Side-chain changes in a nanobody against peptide-methionine (R)-S-oxide reductase

The target is peptide-methionine (R)-S-oxide reductase: MTDTKTERQLTPEQYRVLRERGTERPGSSPLNHEKRPGEFECAGCGAELFDAHTKFESGTGWPSFWDTKPGAVTTTTDTSHGMVRTEFNCAKCGGHLGHVFNDGPGPTGLRYCTNGCALDFKPAAK

The starting nanobody is: QVQLQESGGGLVQAGGSLRLSCAASGNISSYNLAGWYRQAPGKEREFVASINRGGSTLYADSVKGRFTISRDNAKNTVYLQMNSLKPEDTAVYYCAVIRFSTRVPGGSEVYWGQGTQVTVSS

Folding the sequences together gives this model.
Amino acid sequence: MTDTKTERQLTPEQYRVLRERGTERPGSSPLNHEKRPGEFECAGCGAELFDAHTKFESGTGWPSFWDTKPGAVTTTTDTSHGMVRTEFNCAKCGGHLGHVFNDGPGPTGLRYCTNGCALDFKPAAK
Amino acid sequence: QVQLQESGGGLVQAGGSLRLSCAASGNISSYNLAGWYRQAPGKEREFVASINRGGSTLYADSVKGRFTISRDNAKNTVYLQMNSLKPEDTAVYYCAVIRFSTRVPGGSEVYWGQGTQVTVSS
């Protein structure tokens, strides 16, 4: 059970995604179009999750990354929706972030398909 | 199902250039990504370069500044311009196209070419 005194204030949609394993509607996050250098952090706890250089345009309507910060996420098996998928979560707070697939375009071969509302973007200085 | 055919490989001296082509049998603009991968003898296949539907590119560190991926949707063809070739670039080069699911985060359709040999002599 999550310790409530470490929980950030979350919007209802952020809570549904991070804590109830919901999926935001595709196209709904402005982070789909975020291209500036910087870092993506967990909206639930502020842990660094992705460097912006790993972000790529997948055309799916969900922010997509080909790699994480080392140790930033954990994975579990998800059998919902009649599929077997790999869910990934923030390693610090356990918040649901999305699903990872082995069809990515970069050196890892991975695609982290991520709910944008679960992320805060921190642009690089200047 | 789309079929992919690579061409343009061959033997080239170190420092030289080659241009690979990947001709698709169908509408390549319907895929979210197109890319090039390579496999040297005794090694696992590795990523070289990709280009998305909007034209954004990604490169392996080992080829940045030397290789350029591009796409011509009218010709249903993906290209890899390879400059300043080194012996370690010797490999079979494969092209691939990928379509991602958009209804729920899910799988993909991936189609591979049969590969073209690139050999760089010192």
């Amino acid at each position: 059970m999550t310790d409530t005194k470490t929980e950030r204030q979350l919007t209802p949609e952020q809570y549904r995604v991070l804590r109830e394993r919901g999926t935001e509607r595709p196209g709904s996050s402005p982070l789909n179009h975020e291209k500036r250098p910087g870092e993506f952090e967990c909206a639930g706890c502020g842990a660094e999750l992705f460097d912006a250089h790993t972000k790529f345009e997948s055309g799916t309507g969900w922010p997509s990354f080909w790699d994480t910060k080392p140790g930033a996420v954990t994975t579990t098996t998800d059998t919902s929706h009649g599929m077997v998928r790999t869910e990934f979560n923030c390693a610090k707070c356990g918040g649901h972030l999305g699903h990872v697939f082995n069809d990515g375009p970069g050196p890892t071969g991975l695609r982290y398909c991520t709910n944008g509302c679960a992320l805060d973007f921190k642009p690089a200085a200047k | 199902q789309v079929q992919l055919q690579e061409s343009g490989g061959g033997l080239v001296q170190a420092g030289g250039s080659l241009r690979l082509s990947c001709a698709a049998s169908g509408n390549i603009s319907s895929y979210n990504l197109a890319g090039w991968y390579r496999q040297a003898p005794g090694k696992e296949r590795e990523f070289v370069a990709s280009i998305n539907r909007g034209g954004s590119t990604l490169y392996a560190d080992s080829v940045k500044g030397r290789f350029t991926i591009s796409r011509d949707n009218a010709k249903n063809t993906v290209y890899l311009q390879m400059n300043s070739l080194k012996p370690e670039d010797t490999a079979v080069y494969y092209c691939a196209v990928i379509r991602f699911s958009t209804r729920v985060p899910g799988g993909s359709e991936v189609y591979w070419g049969q590969g073209t040999q690139v050999t760089v002599s010192s």

The site combines target strand residues, including R85, R111 and C113, with loops carrying F56 to W62 and D103 to P107. The binder's CDR3 reaches across both, while its L33, F47 and L58 gather around target P105. Numbering is sequential along each chain, not an antibody scheme. All structures are predicted, and every outcome reflects a computed interface score with no experimental confirmation. Each mutant is compared with the parent sequence, meaning the best design so far.

The first mutant changes V to W at position 104 in CDR3, where the valine only grazes target W62, M83 and R85. The change is predicted to be harmless, with no real gain, and the parent stays. The tryptophan rests against target H81 and M83, so there seems to be room here but little reward for filling it.

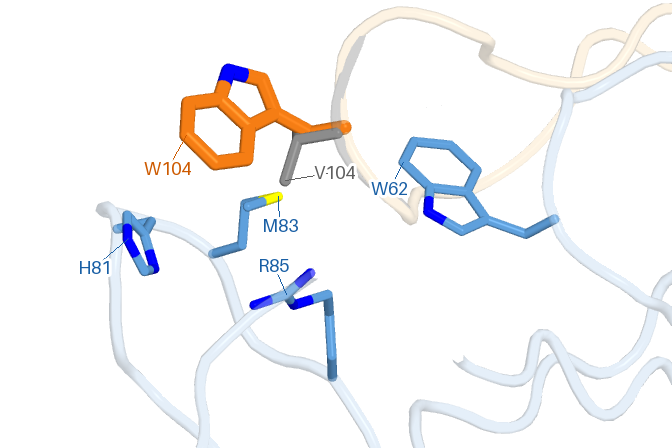
V to W at position 104 near target W62, H81, M83 and R85, with the old side chain gray, the new one orange and target residues blue. Dashes in these pictures mark polar contacts in a single prediction; a bond that most other predictions lack is treated as absent in the text.

In CDR2, L to K at position 58 replaces a leucine lying against target P105. Predicted binding is much weaker, and no reliable docking emerges. A charged amine is probably a poor partner for the nonpolar proline ring.

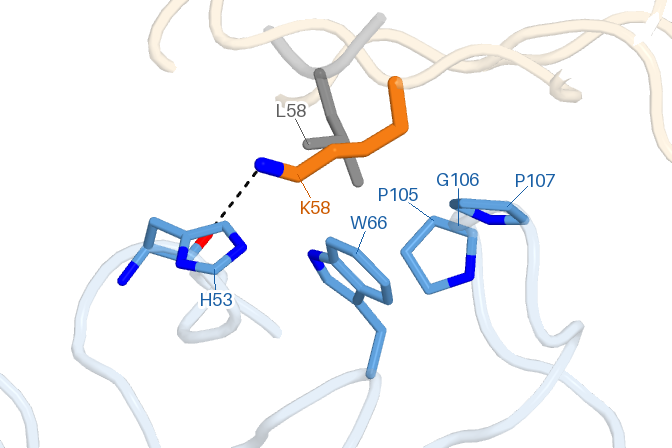
L to K at position 58, with target W66, P105, G106 and P107.

Next is F to Y at position 100 in CDR3, whose ring sits against target S58, T60, D103 and R111. This is predicted to improve binding, and the mutant becomes the parent. Tyrosine keeps those contacts and adds a hydrogen bond to the backbone of target D103, the likely source of the gain.

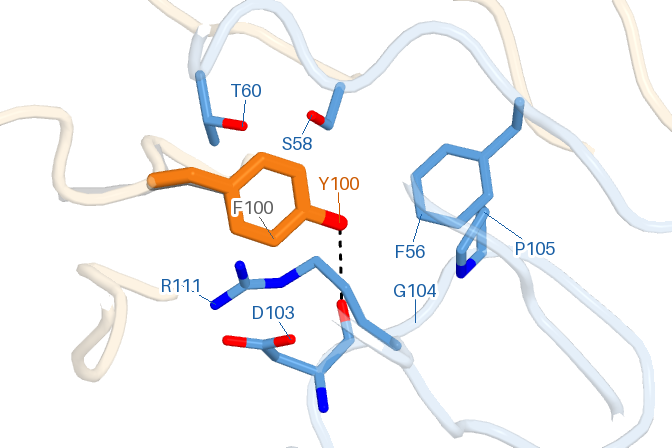
F to Y at position 100, with target S58, T60, D103 and R111.

L to F at position 58 changes the leucine that, in this parent, touches target W66 and P105. Predicted binding is about the same, so leucine stays. Phenylalanine keeps both contacts and also reaches target G106. Set beside the lysine result, this suggests that nonpolar character matters more here than exact shape.

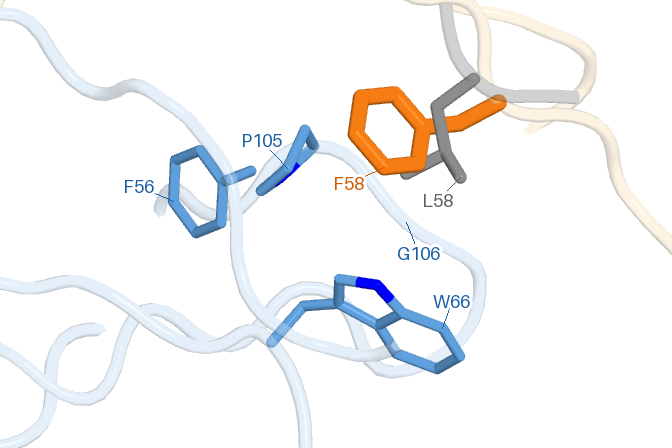
L to F at position 58, with target W66, P105 and G106.

G to I at position 106 adds a side chain to a CDR3 residue whose backbone hydrogen-bonds to target R111. The mutant is inferior by the score. The bond survives and isoleucine meets target M83, so the contacts do not explain the loss. The loop may need glycine's backbone freedom.

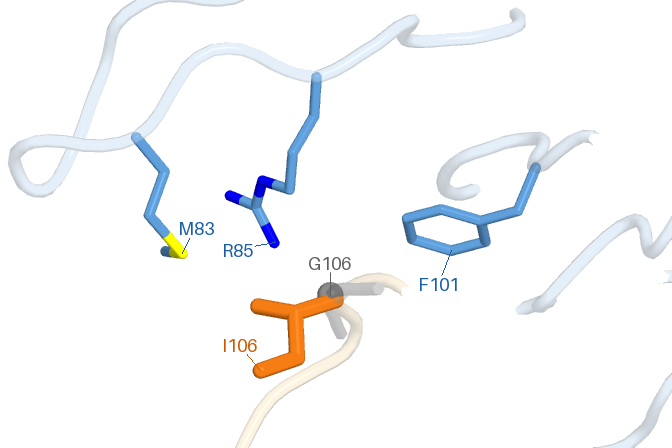
G to I at position 106, with target M83, R85 and F101.

With I to L at position 98, the change falls on a CDR3 residue that just brushes target D103. The calculation disfavors it. Leucine makes fuller contact with that aspartate, but pressing a nonpolar group against an acidic one may offer nothing useful.

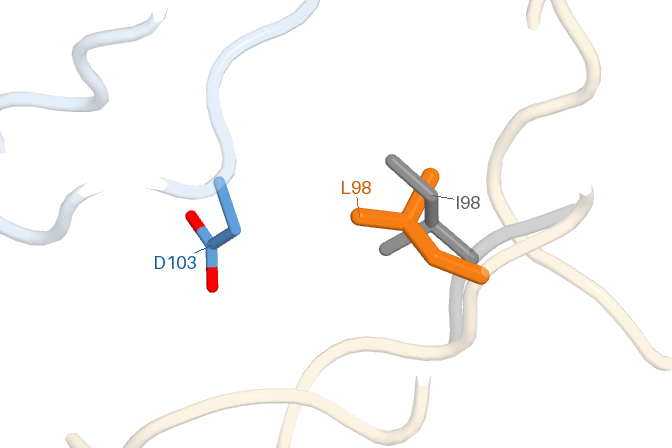
I to L at position 98, beside target D103.

Y to G at position 100 removes the side chain that contacts target S58, T60, D103 and R111. It is predicted to impair binding severely, leaving no dependable model of the complex. Losing both the ring and its hydrogen bond presumably empties a central part of the interface.

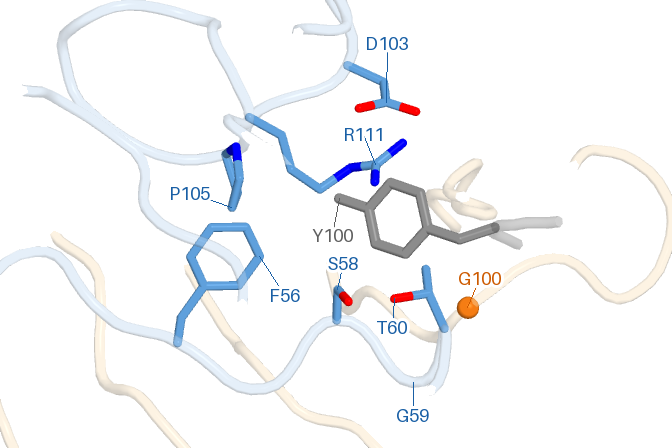
Y to G at position 100, with target S58, T60, D103 and R111.

Y to Q at position 100 swaps the same ring for a flexible amide. Predicted binding is far weaker, with no trustworthy placement. Glutamine can form hydrogen bonds, so polarity alone apparently cannot replace a broad, flat surface.

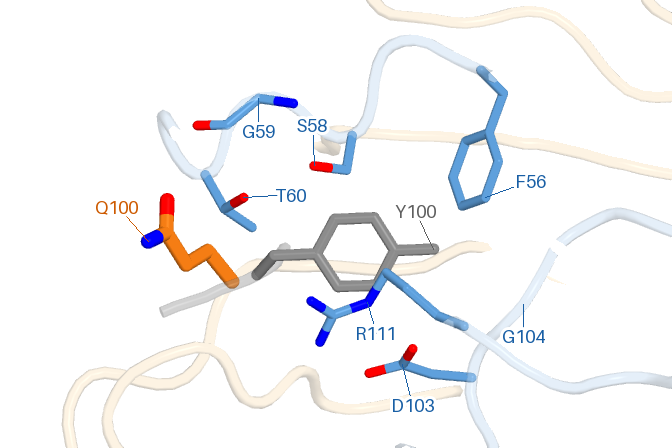
Y to Q at position 100, with target S58, T60, D103 and R111.

One mutant combines N to G at position 32, Y to I at position 100 and T to S at position 102. The asparagine, in CDR1, touches target S58 and bonds to its backbone, the tyrosine has its usual contacts, and the threonine lies on target T60. The combination is strongly disfavored by the calculation and yields no convincing complex. Losing the ring could be enough, but the effects cannot be separated.

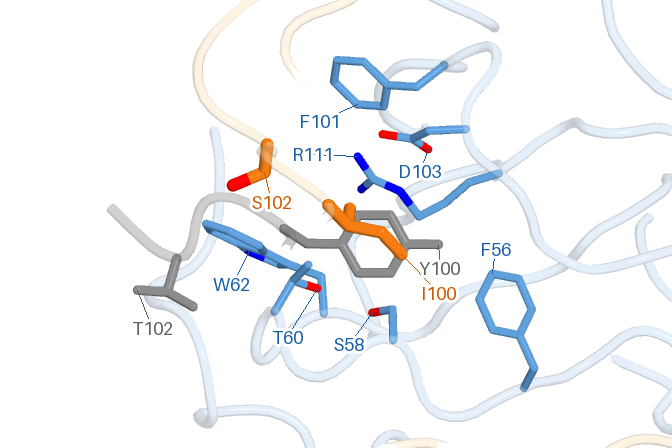
Y to I at position 100 and T to S at position 102, with target S58, T60, W62, D103 and R111.

T to P at position 102 alters the residue resting on target T60. This is predicted to be very harmful. Proline touches target T60 and W62, but the binder shifts. Its Y100 trades target T60 for F56, and its P105 leaves target T23 and W62. Binder S101 gains a backbone hydrogen bond to target R111 and binder R103 meets target W62, evidently without compensating. Proline's constrained backbone probably reshapes CDR3.

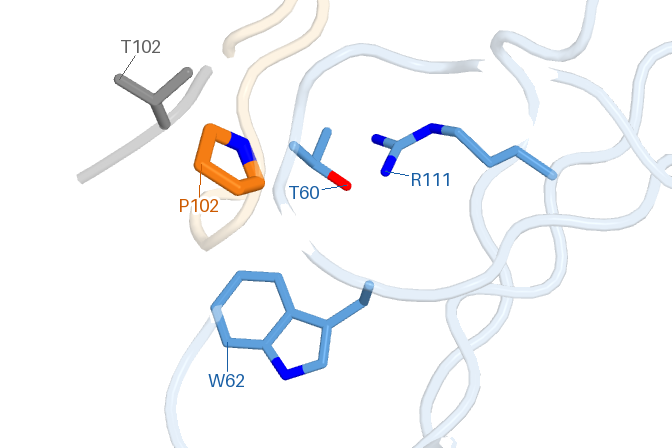
T to P at position 102, with the old binder laid onto the new pose near target T60, W62 and R111.

In CDR1, L to D at position 33 replaces another leucine touching target P105. The mutant is far inferior by the score and cannot be placed reliably. A carboxylate likely pays a heavy price for shedding water against this nonpolar patch.

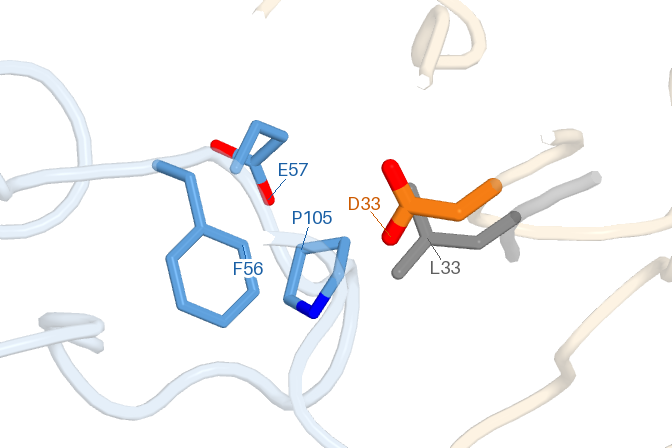
L to D at position 33, with target F56, E57 and P105.

Another mutant carries Y to F at position 100, G to I at position 107 and S to D at position 108. The tyrosine and serine both hydrogen-bond to target D103, while the glycine skims target M83, F101, D103 and R111. Predicted binding is much weaker, with no credible docking. The starting design tolerates phenylalanine, so suspicion falls on crowding at binder position 107 or repulsion between the new aspartate and target D103, though neither is isolated.

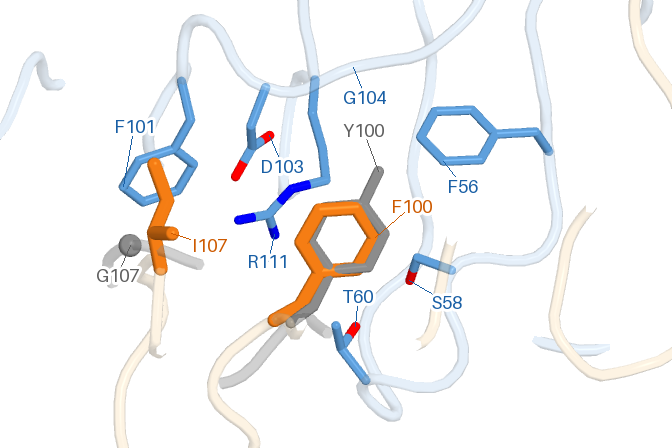
Y to F at position 100 and G to I at position 107, with target F101, D103 and R111.

Y to T at position 100 puts a small hydroxyl-bearing residue in place of the ring spanning target S58, T60, D103 and R111. The change is predicted to impair binding greatly, and the arrangement becomes uncertain. Threonine is probably too short to supply either tyrosine's packing or its hydrogen bond.

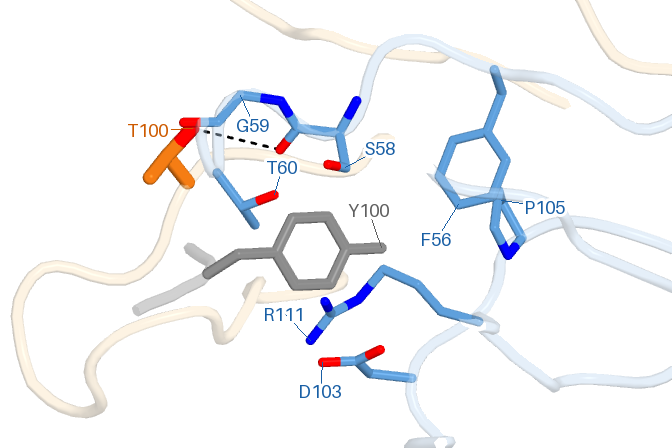
Y to T at position 100, with target S58, T60, D103 and R111.

N to A at position 52 shortens a CDR2 residue in marginal contact with target E57. Predicted binding is much stronger, and this becomes the parent. Alanine nestles against that glutamate, which gains hydrogen bonds from the backbone of binder G54 and from binder S56. Binder L33 also reaches target F56. The smaller side chain seems to let its neighbors settle closer.

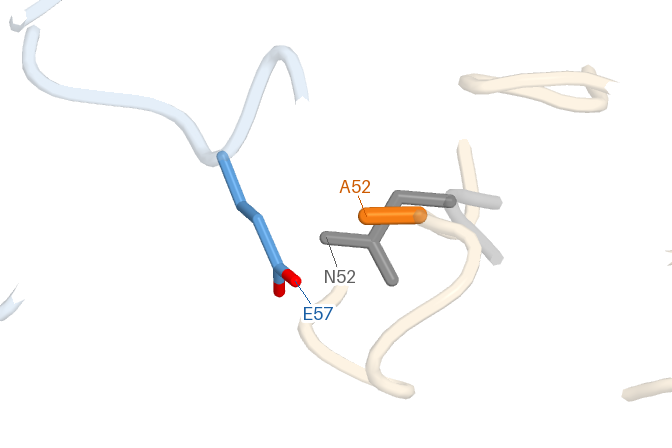
N to A at position 52, beside target E57.

S to E at position 50 changes a CDR2 serine that hardly reaches target P105. The calculation heavily disfavors it. Glutamate does lie against the proline, but that likely buries a charge in nonpolar surroundings.

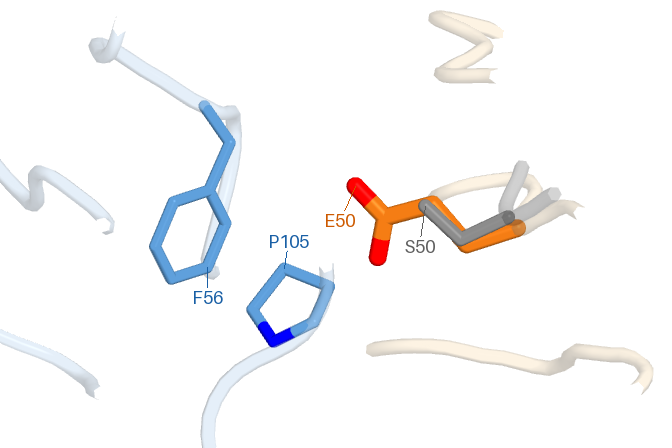
S to E at position 50, with target F56 and P105.

S to M at position 50 comes together with S to N at position 101 and P to M at position 105. The first serine grazes target P105 and the second target T60 and W62, while the binder's proline contacts target T23, W62, F101 and C113 and bonds through its backbone to target R85. The mutant is superior by the score and becomes the parent. Binder M50 covers target F56 and P105, and binder N101 remains peripheral. Binder M105 gives up target F101, keeps the other contacts and adds target G98, T114 and N115. Either methionine may help by filling space, though no change can be credited alone. The enzyme acts on oxidized methionine, which makes methionine beside target C113 chemically plausible.

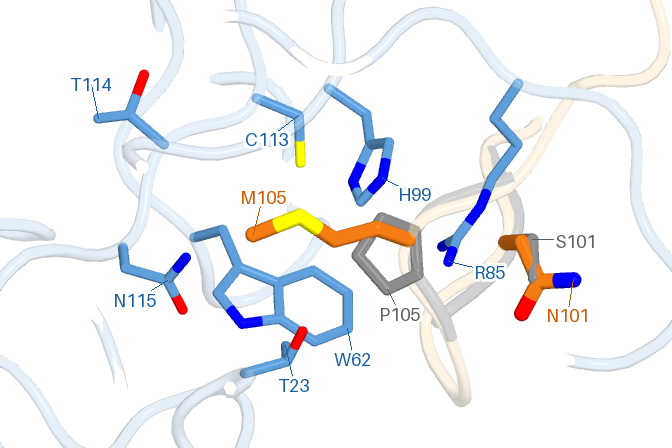
P to M at position 105 and S to N at position 101, with target T23, W62, R85, C113, T114 and N115.

N to L at position 32, Y to W at position 100 and S to G at position 108 alter the residues that hydrogen-bond to target S58, the backbone of target D103, and target D103, respectively. Together they are predicted to be very harmful. Leucine loses target S58 and touches G59, and glycine bonds to target D103 through its backbone. Tryptophan keeps tyrosine's contacts, adds target F56 and P105, and gains another bond to target D103. The lost asparagine and serine interactions or the larger ring could be responsible.

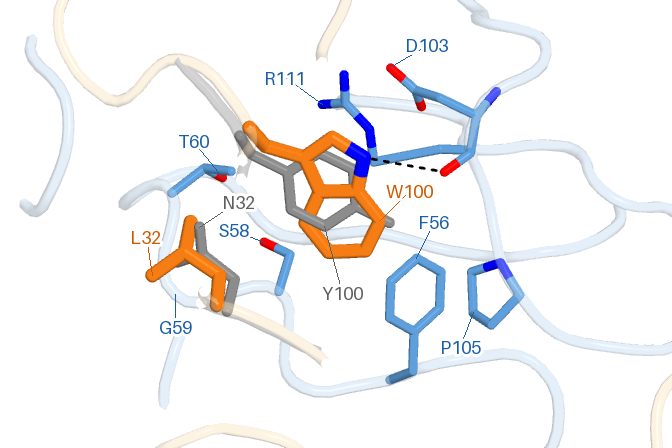
Y to W at position 100 and N to L at position 32, with target F56, S58, G59, D103 and R111.

The best design carries M50, A52, Y100, N101 and M105. It is far superior to the start by the score, and its interface is predicted with confidence: QVQLQESGGGLVQAGGSLRLSCAASGNISSYNLAGWYRQAPGKEREFVAMIARGGSTLYADSVKGRFTISRDNAKNTVYLQMNSLKPEDTAVYYCAVIRYNTRVMGGSEVYWGQGTQVTVSS

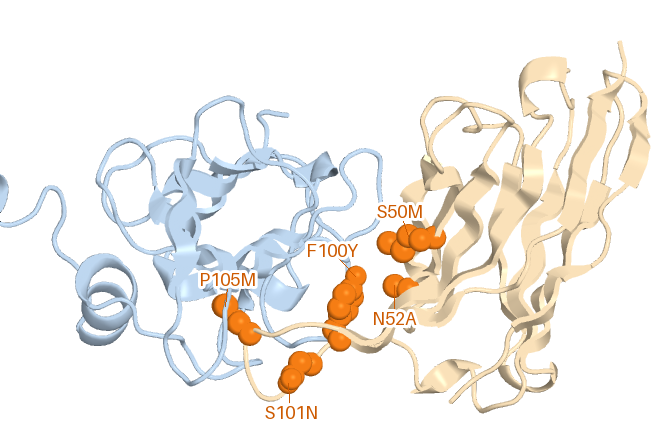
The whole final complex, with the target pale blue, the binder pale orange and side chains that differ from the start as orange spheres.

For this target, the predictions favor an aromatic ring at binder position 100, preferably tyrosine, lying across target S58, T60 and R111 and bonding to the backbone of target D103. They favor nonpolar side chains at binder positions 33, 50 and 58 around target P105, and a small residue at binder position 52 so that CDR2 can engage target E57. Methionine at binder position 105 fits near target W62 and C113, though its support, like that for binder M50, comes from a combined mutant. Binder N32 and S108 supply hydrogen bonds that seem worth keeping, and binder I98, T102 and G106 outperform their tested replacements. The predictions argue against charges facing target P105, small or flexible substitutes for binder Y100, proline at binder position 102 and bulk at binder position 106.